Scientist: The binder covers a sheet face and an adjoining strand edge on a bacterial cupin type-2 domain-containing protein.

The target sequence is: MSHPPSTGAKDLTVIEVNISPGQGHDFHKHPDQEEVIYCISGQVEQWLDTERKTLGPGDSVFIKADVVHASFNVGDADAQLLAILGPCVGDQGYELVDVADQAPWKDLR

The starting minibinder, 93 residues long, is: MSERERLRERERLRRIAEELRVLFEREVNENPDKASKIFLKYAFAYIVELEKTGLSARDKTELLLPVLAERIEYLKRRLGPDFKGIVKRITIR

Predicted starting complex, target first:
Amino acid sequence: MSHPPSTGAKDLTVIEVNISPGQGHDFHKHPDQEEVIYCISGQVEQWLDTERKTLGPGDSVFIKADVVHASFNVGDADAQLLAILGPCVGDQGYELVDVADQAPWKDLR
Amino acid sequence: MSERERLRERERLRRIAEELRVLFEREVNENPDKASKIFLKYAFAYIVELEKTGLSARDKTELLLPVLAERIEYLKRRLGPDFKGIVKRITIR
């Protein structure tokens, strides 16, 4: 399995996420990473596990590791989010486990 | 919000950012192996303070992004080659 890093897991992944109207990132999780999502613009229906709220500009959410989440643009304009994950996992800086076709998440939308 | 109130709030939030920066750096120095977790803790703490204000989303973003950038630069300096920061853009259409 992975070895501990020489000075520990200090890496960050910063993602500018742009979502067209009606589109989204379906239910998934990051097993070993925490995440902050901050809404720069747009209107985003943000799910944590089976609960939801709408993020408008300036709103945010903190997501613990391994918590299922999803983000859907419910506005008329492109939505822009800042996502910050840590620690980095793999060459892309994050790892996704897609659960959108599993209960209960497949039935929520 | 008046322009005078807006400027006063921005100055207050900059002061809060500085206070959080000191705590952030202290915790990183005490627990460098937890730097990413500490970064997210203090990033979210500042975002929560911004959310409490009546500032526009533009003002909040203008206050937030430099704070995050400065703290990432701190991590690069203090942790050196063991720190990896990845920046990406993802478009979902």

How do they fit together?

Colleague: The binder's second and third helices lie across the sheet, while its C-terminal strand pairs with the target's backbone from Leu12 to Ser20. These structures are computed, and each edit's effect is inferred from how a prediction model rates the interface, with nothing measured.

Scientist: What does F39Y+L64G+D82R do?

Colleague: It scores below the start and is dropped. In the binder's third helix, Leu64 rests against target Tyr38, which glycine hardly reaches. Binder Tyr39 keeps phenylalanine's contacts with target Leu12 and Ile84, and loop position 82 stays peripheral. Lost packing and a more flexible helix are plausible causes, though the edits are not separated.

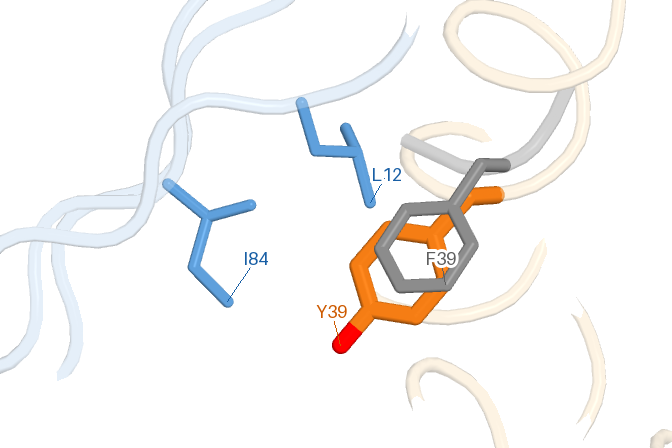
F39Y is shown beside target Leu12 and Ile84, with the old side chain gray, the new one orange and target residues blue. In every panel, a dashed line is a polar contact in that particular model; a bond that most other predictions lack is treated as absent in the text.

Scientist: And K84I+K88M, in the binder's strand?

Colleague: Predicted affinity rises, making this mutant the current lead. Binder Met88 gives up lysine's hydrogen bond to target Gln92 but keeps the backbone pairing and the packing against Ile15 and Tyr94. The binder's new Ile84 makes less contact with target Asp11 and Leu12 than lysine does. The contacts alone don't explain the gain.

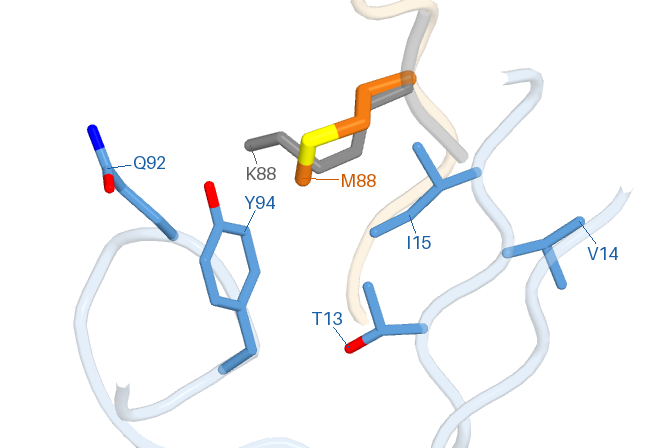
K88M is shown with target Ile15, Gln92 and Tyr94.

Scientist: What about E51K, in the second helix?

Colleague: The modelled interface improves, and the edit joins the current lead. Binder Glu51 hydrogen-bonds to target Ser60 but puts a negative charge beside Asp59. Lysine trades those bonds for a salt bridge to that aspartate. Relief from charge repulsion is a likely reason for the gain.

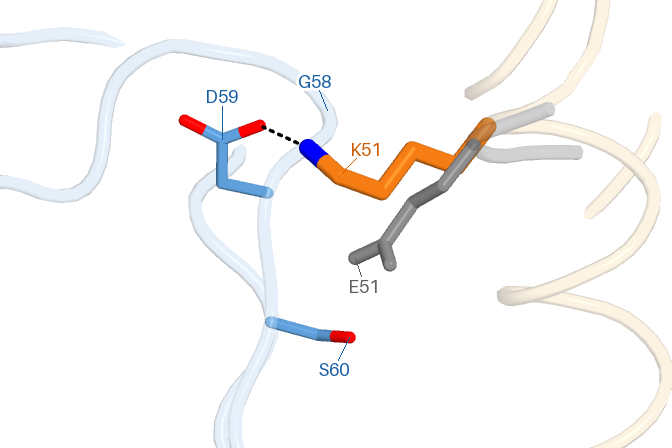
E51K is shown with target Gly58, Asp59 and Ser60.

Scientist: How does D33E+I84K+I86V fare?

Colleague: It comes out far behind the current lead in the prediction. In the binder's strand, Ile86 touches target Thr13 and Cys88; the shorter valine keeps the backbone pairing but loses Cys88. Binder Lys84 regains its backbone bond with target Leu12, and Glu33, in a loop, only grazes the target. The salt bridge from binder Lys37 to target Glu34 also disappears. Reduced packing at 86 may contribute, but no edit is isolated.

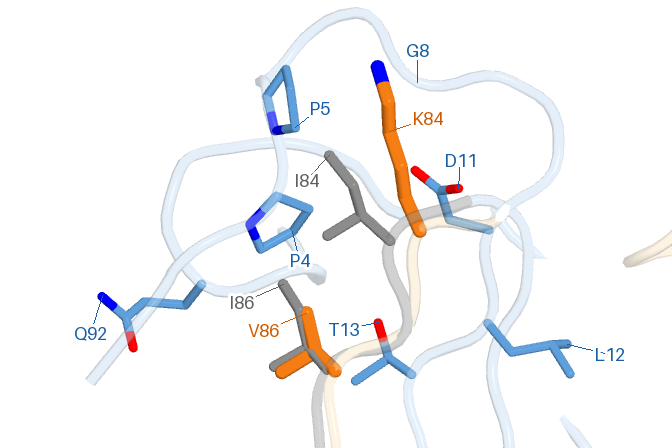
I86V and I84K are shown with target Asp11, Leu12, Thr13 and Gln92.

Scientist: What happens with T91L?

Colleague: Predicted affinity falls, so threonine stays. Thr91, in the binder's strand, scarcely meets target Asn18, whereas leucine lies against it. Some contacts appear elsewhere, and binder Phe44 loses target Ser60. None of this clearly explains the decline, although a polar asparagine offers leucine little hydrophobic surface.

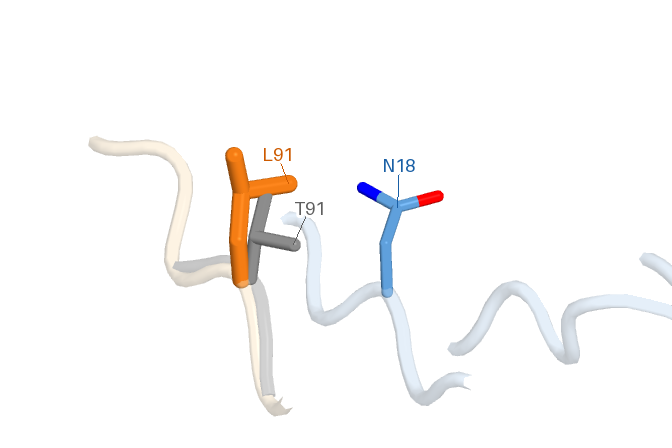
T91L is shown with target Asn18.

Scientist: And I84K+G85V+I90R, all in the strand?

Colleague: The calculation favors this mutant, which becomes the current lead. Binder Arg90 keeps the backbone bonds to target Glu16 and Asn18, but exchanges isoleucine's contact with Ile15 for packing and a hydrogen bond at His25. Arginine's long stem and polar tip allow both. Binder Lys84 again pairs with target Leu12, while binder Val85 only brushes the target. The credit belongs to the combination.

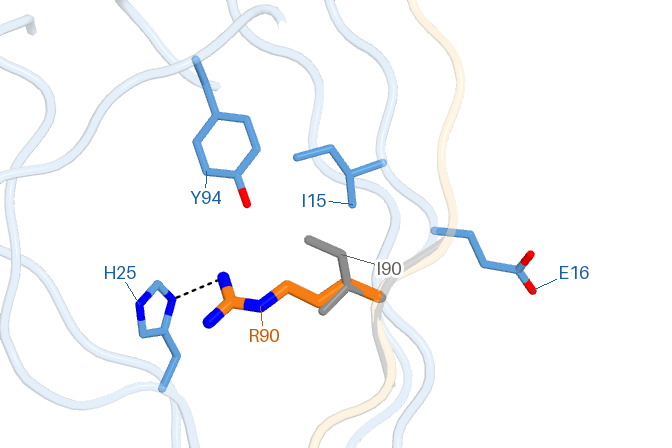
I90R is shown with target Ile15, Glu16, His25 and Tyr94.

Scientist: What comes of V87L+R90V?

Colleague: It scores about level with the current lead and is not kept. Binder Leu87 settles against target Val14, which valine hardly reaches. Binder Val90 gives up target His25 and touches Ile15, with its backbone pairing intact. Either the histidine contact is dispensable or the two edits offset each other.

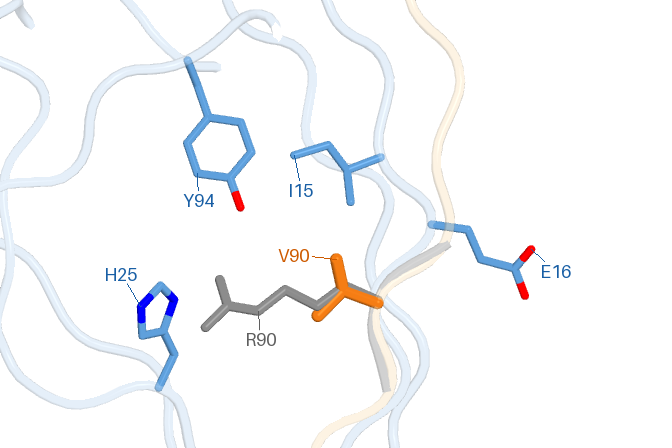
R90V is shown with target Ile15, Glu16, His25 and Tyr94.

Scientist: How about D33E+M88K?

Colleague: Predicted affinity is essentially unchanged, and the current lead stands. Binder position 33 remains at the fringe, near target Ala9 and Lys10. Like methionine, binder Lys88 pairs with target Val14 and Glu16 and lies against Ile15 and Tyr94. Lysine's hydrocarbon stem apparently serves for that packing.

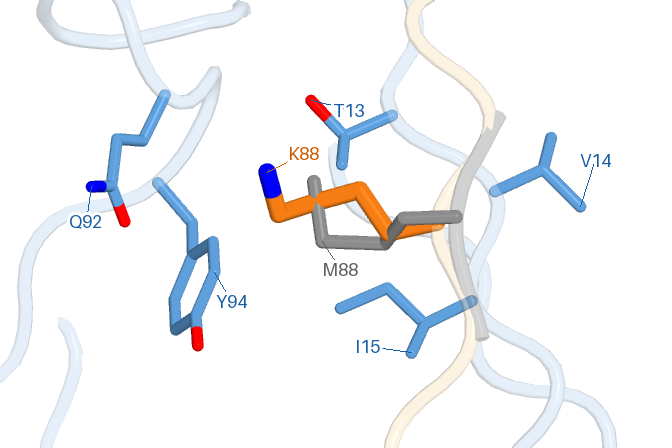
M88K is shown with target Val14, Ile15 and Tyr94.

Scientist: What does L40K do in the second helix?

Colleague: The modelled interface deteriorates sharply, so leucine stays. Binder Leu40 sits among target Glu34, Val36 and Ile84. Lysine loses Val36, while gaining a salt bridge to Glu34 and a hydrogen bond to the target's Gly86 backbone. The contacts of nearby binder Ser36 rearrange too. The new polar bonds probably cannot repay the cost of placing a charge on this largely hydrophobic patch.

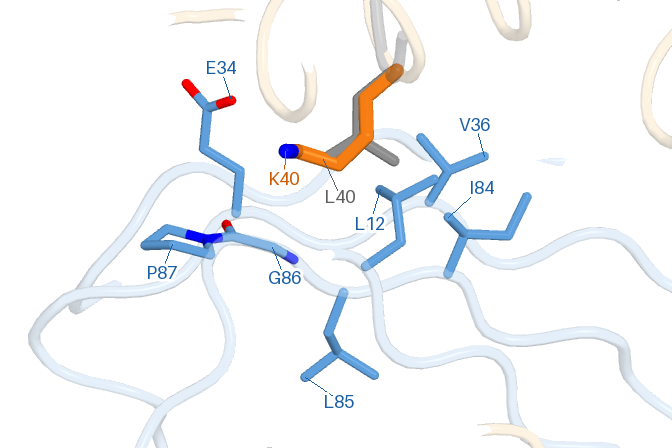
L40K is shown with target Glu34, Val36, Ile84 and Gly86.

Scientist: And L40V+L64I+L68I?

Colleague: This mutant scores far below the current lead. Binder Val40 loses leucine's partners and touches target Phe62 instead. In the binder's third helix, Ile64 retains target Tyr38 and Ile68 gains packing against target Ile84. Binder Lys51 also loses its salt bridge. Valine may be too short for the patch, but all three new residues are beta-branched, which suits helices less well than leucine, so the cause could be shared.

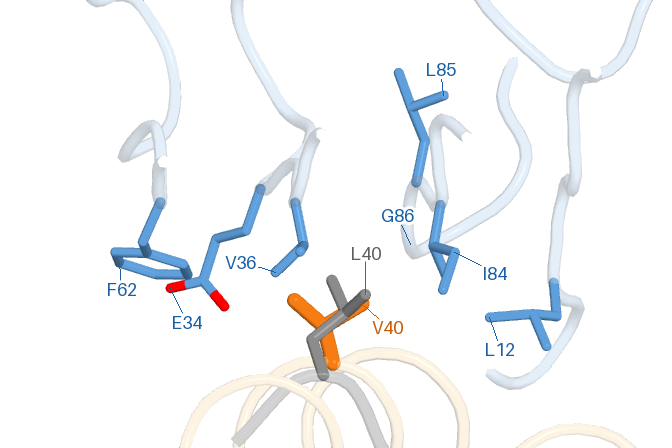
L40V is shown with target Glu34, Val36, Phe62 and Ile84.

Scientist: What about V87F?

Colleague: The prediction is about even, and valine remains. Phenylalanine at this binder strand position turns a glancing contact with target Val14 into real packing. As with leucine there, the extra contact brings no evident benefit.

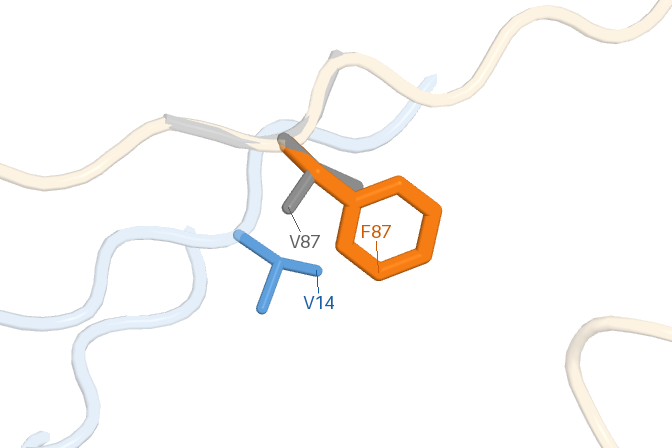
V87F is shown with target Val14.

Scientist: How does S36V+L75G+R90A turn out?

Colleague: It is strongly disfavored by the calculation and set aside. Ser36, in the binder's second helix, hydrogen-bonds to the backbone of target Ala9; valine has no hydroxyl and loses that bond, despite adding contacts with target Asp11 and Pro87. Binder Gly75 loses a faint contact with target Leu12 and may loosen the third helix. Binder Ala90 keeps the strand pairing but cannot reach target His25. Any of these could contribute.

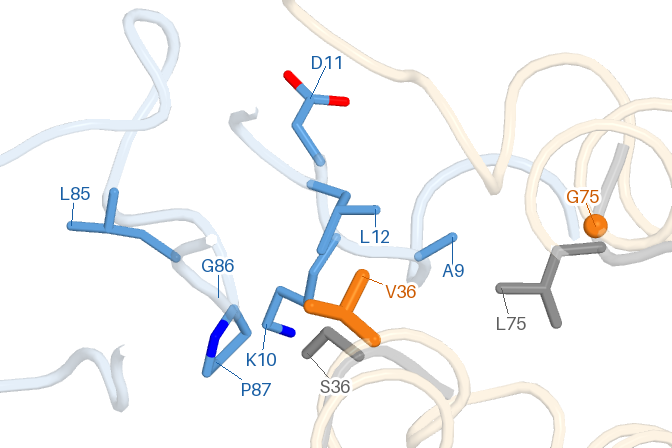
S36V and L75G are shown with target Ala9, Lys10, Asp11, Leu12, Gly86 and Pro87.

Scientist: And F83Q, in the loop before the strand?

Colleague: Predicted affinity falls, so phenylalanine is retained. Binder Phe83 spreads its ring over target Lys10, Asp11 and Leu12. Glutamine holds only Lys10, adding a hydrogen bond to its backbone. Broad aromatic coverage seems to be worth more here than that bond.

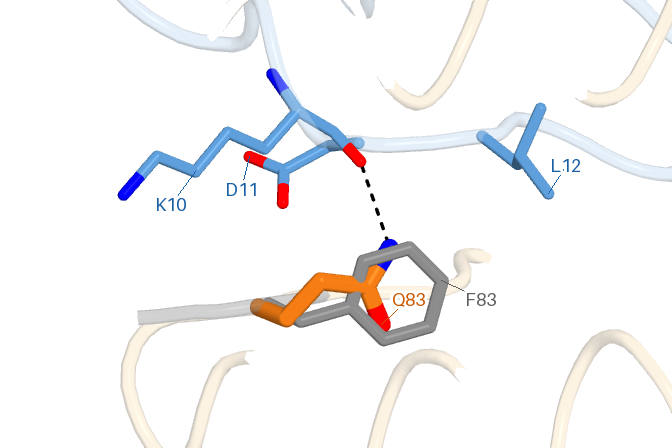
F83Q is shown with target Lys10, Asp11 and Leu12.

Scientist: What happens with K51I?

Colleague: It scores about the same as the current lead, which keeps lysine. Binder Ile51 loses the salt bridge to target Asp59 and merely skims that region, while a bridge appears between binder Asp33 and target Lys10. Unless that compensates, the earlier gain at 51 probably owes more to removing glutamate than to adding a positive charge.

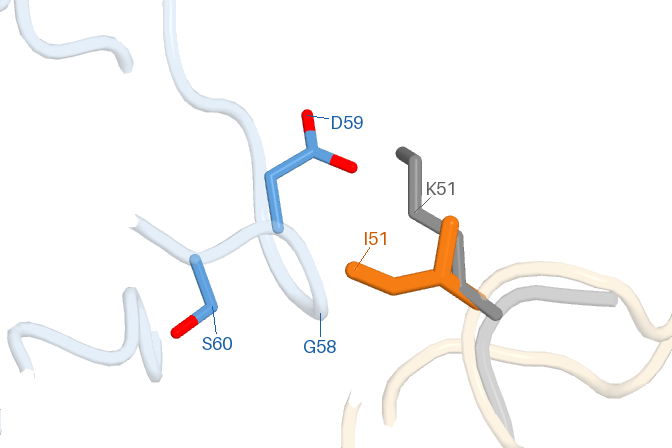
K51I is shown with target Gly58, Asp59 and Ser60.

Scientist: How about D33W+M88H?

Colleague: The modelled interface holds steady, and neither edit is adopted. Even tryptophan at binder position 33 hardly engages the target. Binder His88 preserves methionine's contacts and adds packing and a hydrogen bond at target Gln92. Elsewhere, binder Phe83 loses target Leu12 and binder Ile86 loses target Thr13, so gains and losses may cancel.

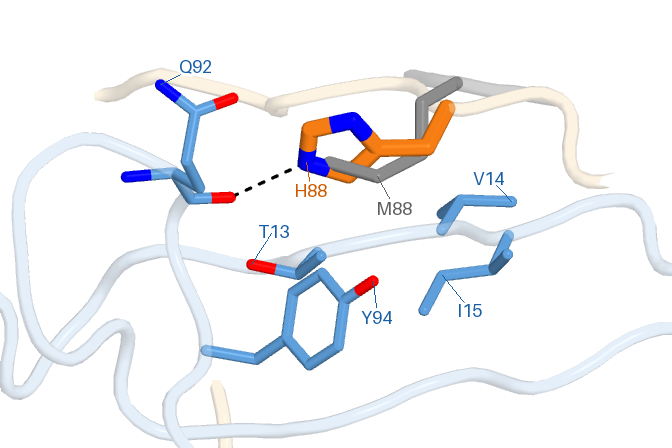
M88H is shown with target Ile15, Gln92 and Tyr94.

Scientist: What does F83L+V87L+R90Q do?

Colleague: It comes out behind the current lead in the prediction. Binder Leu83 only grazes the stretch that phenylalanine covers, while Leu87 again meets target Val14. Binder Gln90 swaps target His25 for contact with Ile15 and a hydrogen bond to Tyr94. Given F83Q, the missing ring is the likeliest cause, though it is not isolated here.

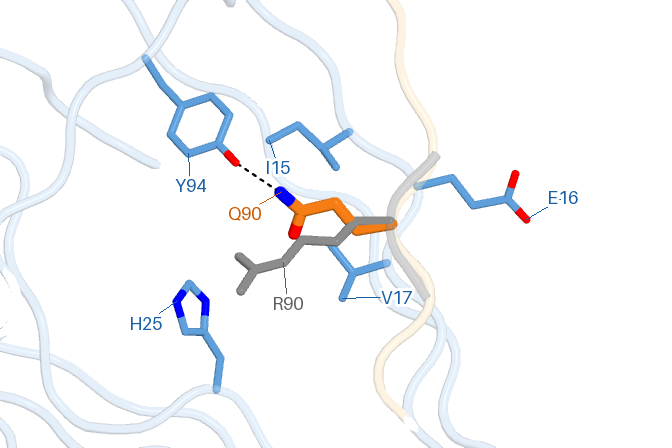
R90Q is shown with target Ile15, His25 and Tyr94.

Scientist: And F44I+K51V+M88L?

Colleague: The calculation disfavors it, leaving the current lead in place. Phe44, in the binder's second helix, spans target Val36, Ser60, Val61 and Phe62; isoleucine reaches only Val36 and Phe62. Binder Val51 loses the salt bridge, binder Ile47 shifts from target Tyr38 toward Phe62, and binder Leu88 keeps methionine's contacts. Since 51 and 88 tolerate other replacements, suspicion falls on the smaller side chain at 44.

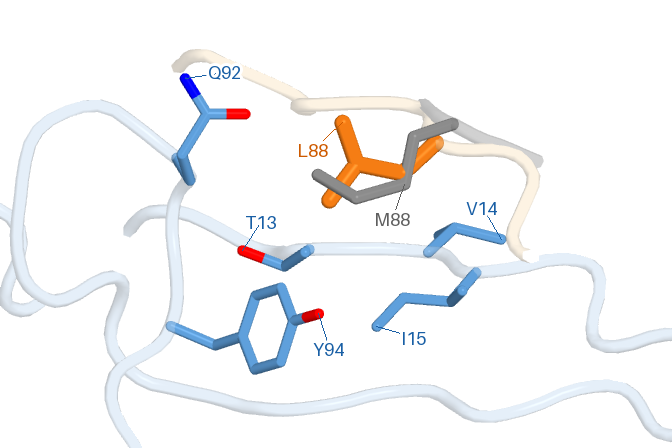
M88L is shown with target Val14, Ile15 and Tyr94.

Scientist: Which design is best overall?

Colleague: The one carrying E51K+G85V+K88M+I90R, with position 84 back to lysine. It scores far above the start, and its interface is predicted with confidence.

Its sequence is: MSERERLRERERLRRIAEELRVLFEREVNENPDKASKIFLKYAFAYIVELKKTGLSARDKTELLLPVLAERIEYLKRRLGPDFKVIVMRRTIR

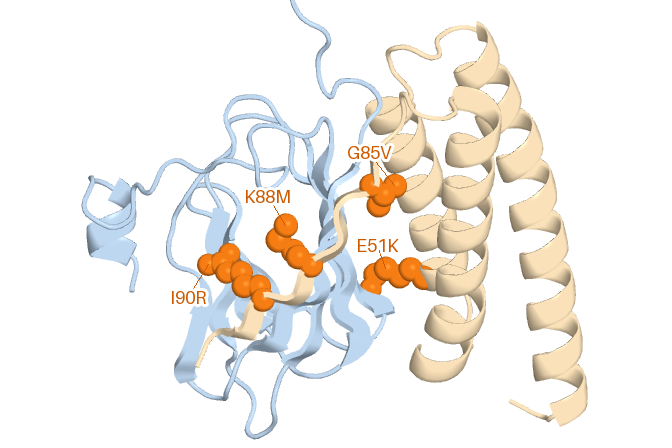
The final complex is shown with the target pale blue, the binder pale orange and side chains that differ from the start as orange spheres.

Scientist: So what does this target want from a binder?

Colleague: The predictions favor a strand paired along target Leu12 to Ser20, together with hydrophobic helix faces over the sheet. The clearest side-chain preferences are binder Leu40, against target Val36 and Ile84, and binder Phe83, over target Lys10 to Leu12. Combined edits suggest, less firmly, keeping the binder's hydrogen-bonding Ser36, aromatic Phe44 and aliphatic Leu64 and Ile86.

Near target Asp59, binder position 51 does well with lysine or isoleucine, and less well with glutamate. Binder positions 33, 87 and 88 accept varied side chains, and Arg90 is compatible with target His25 without being shown to be essential.

The predictions argue against lysine at 40, losing the ring at 83, leucine at 91 and, tentatively, glycine in the third helix. They favor preserving the central hydrophobic packing over trading it for extra hydrogen bonds or salt bridges.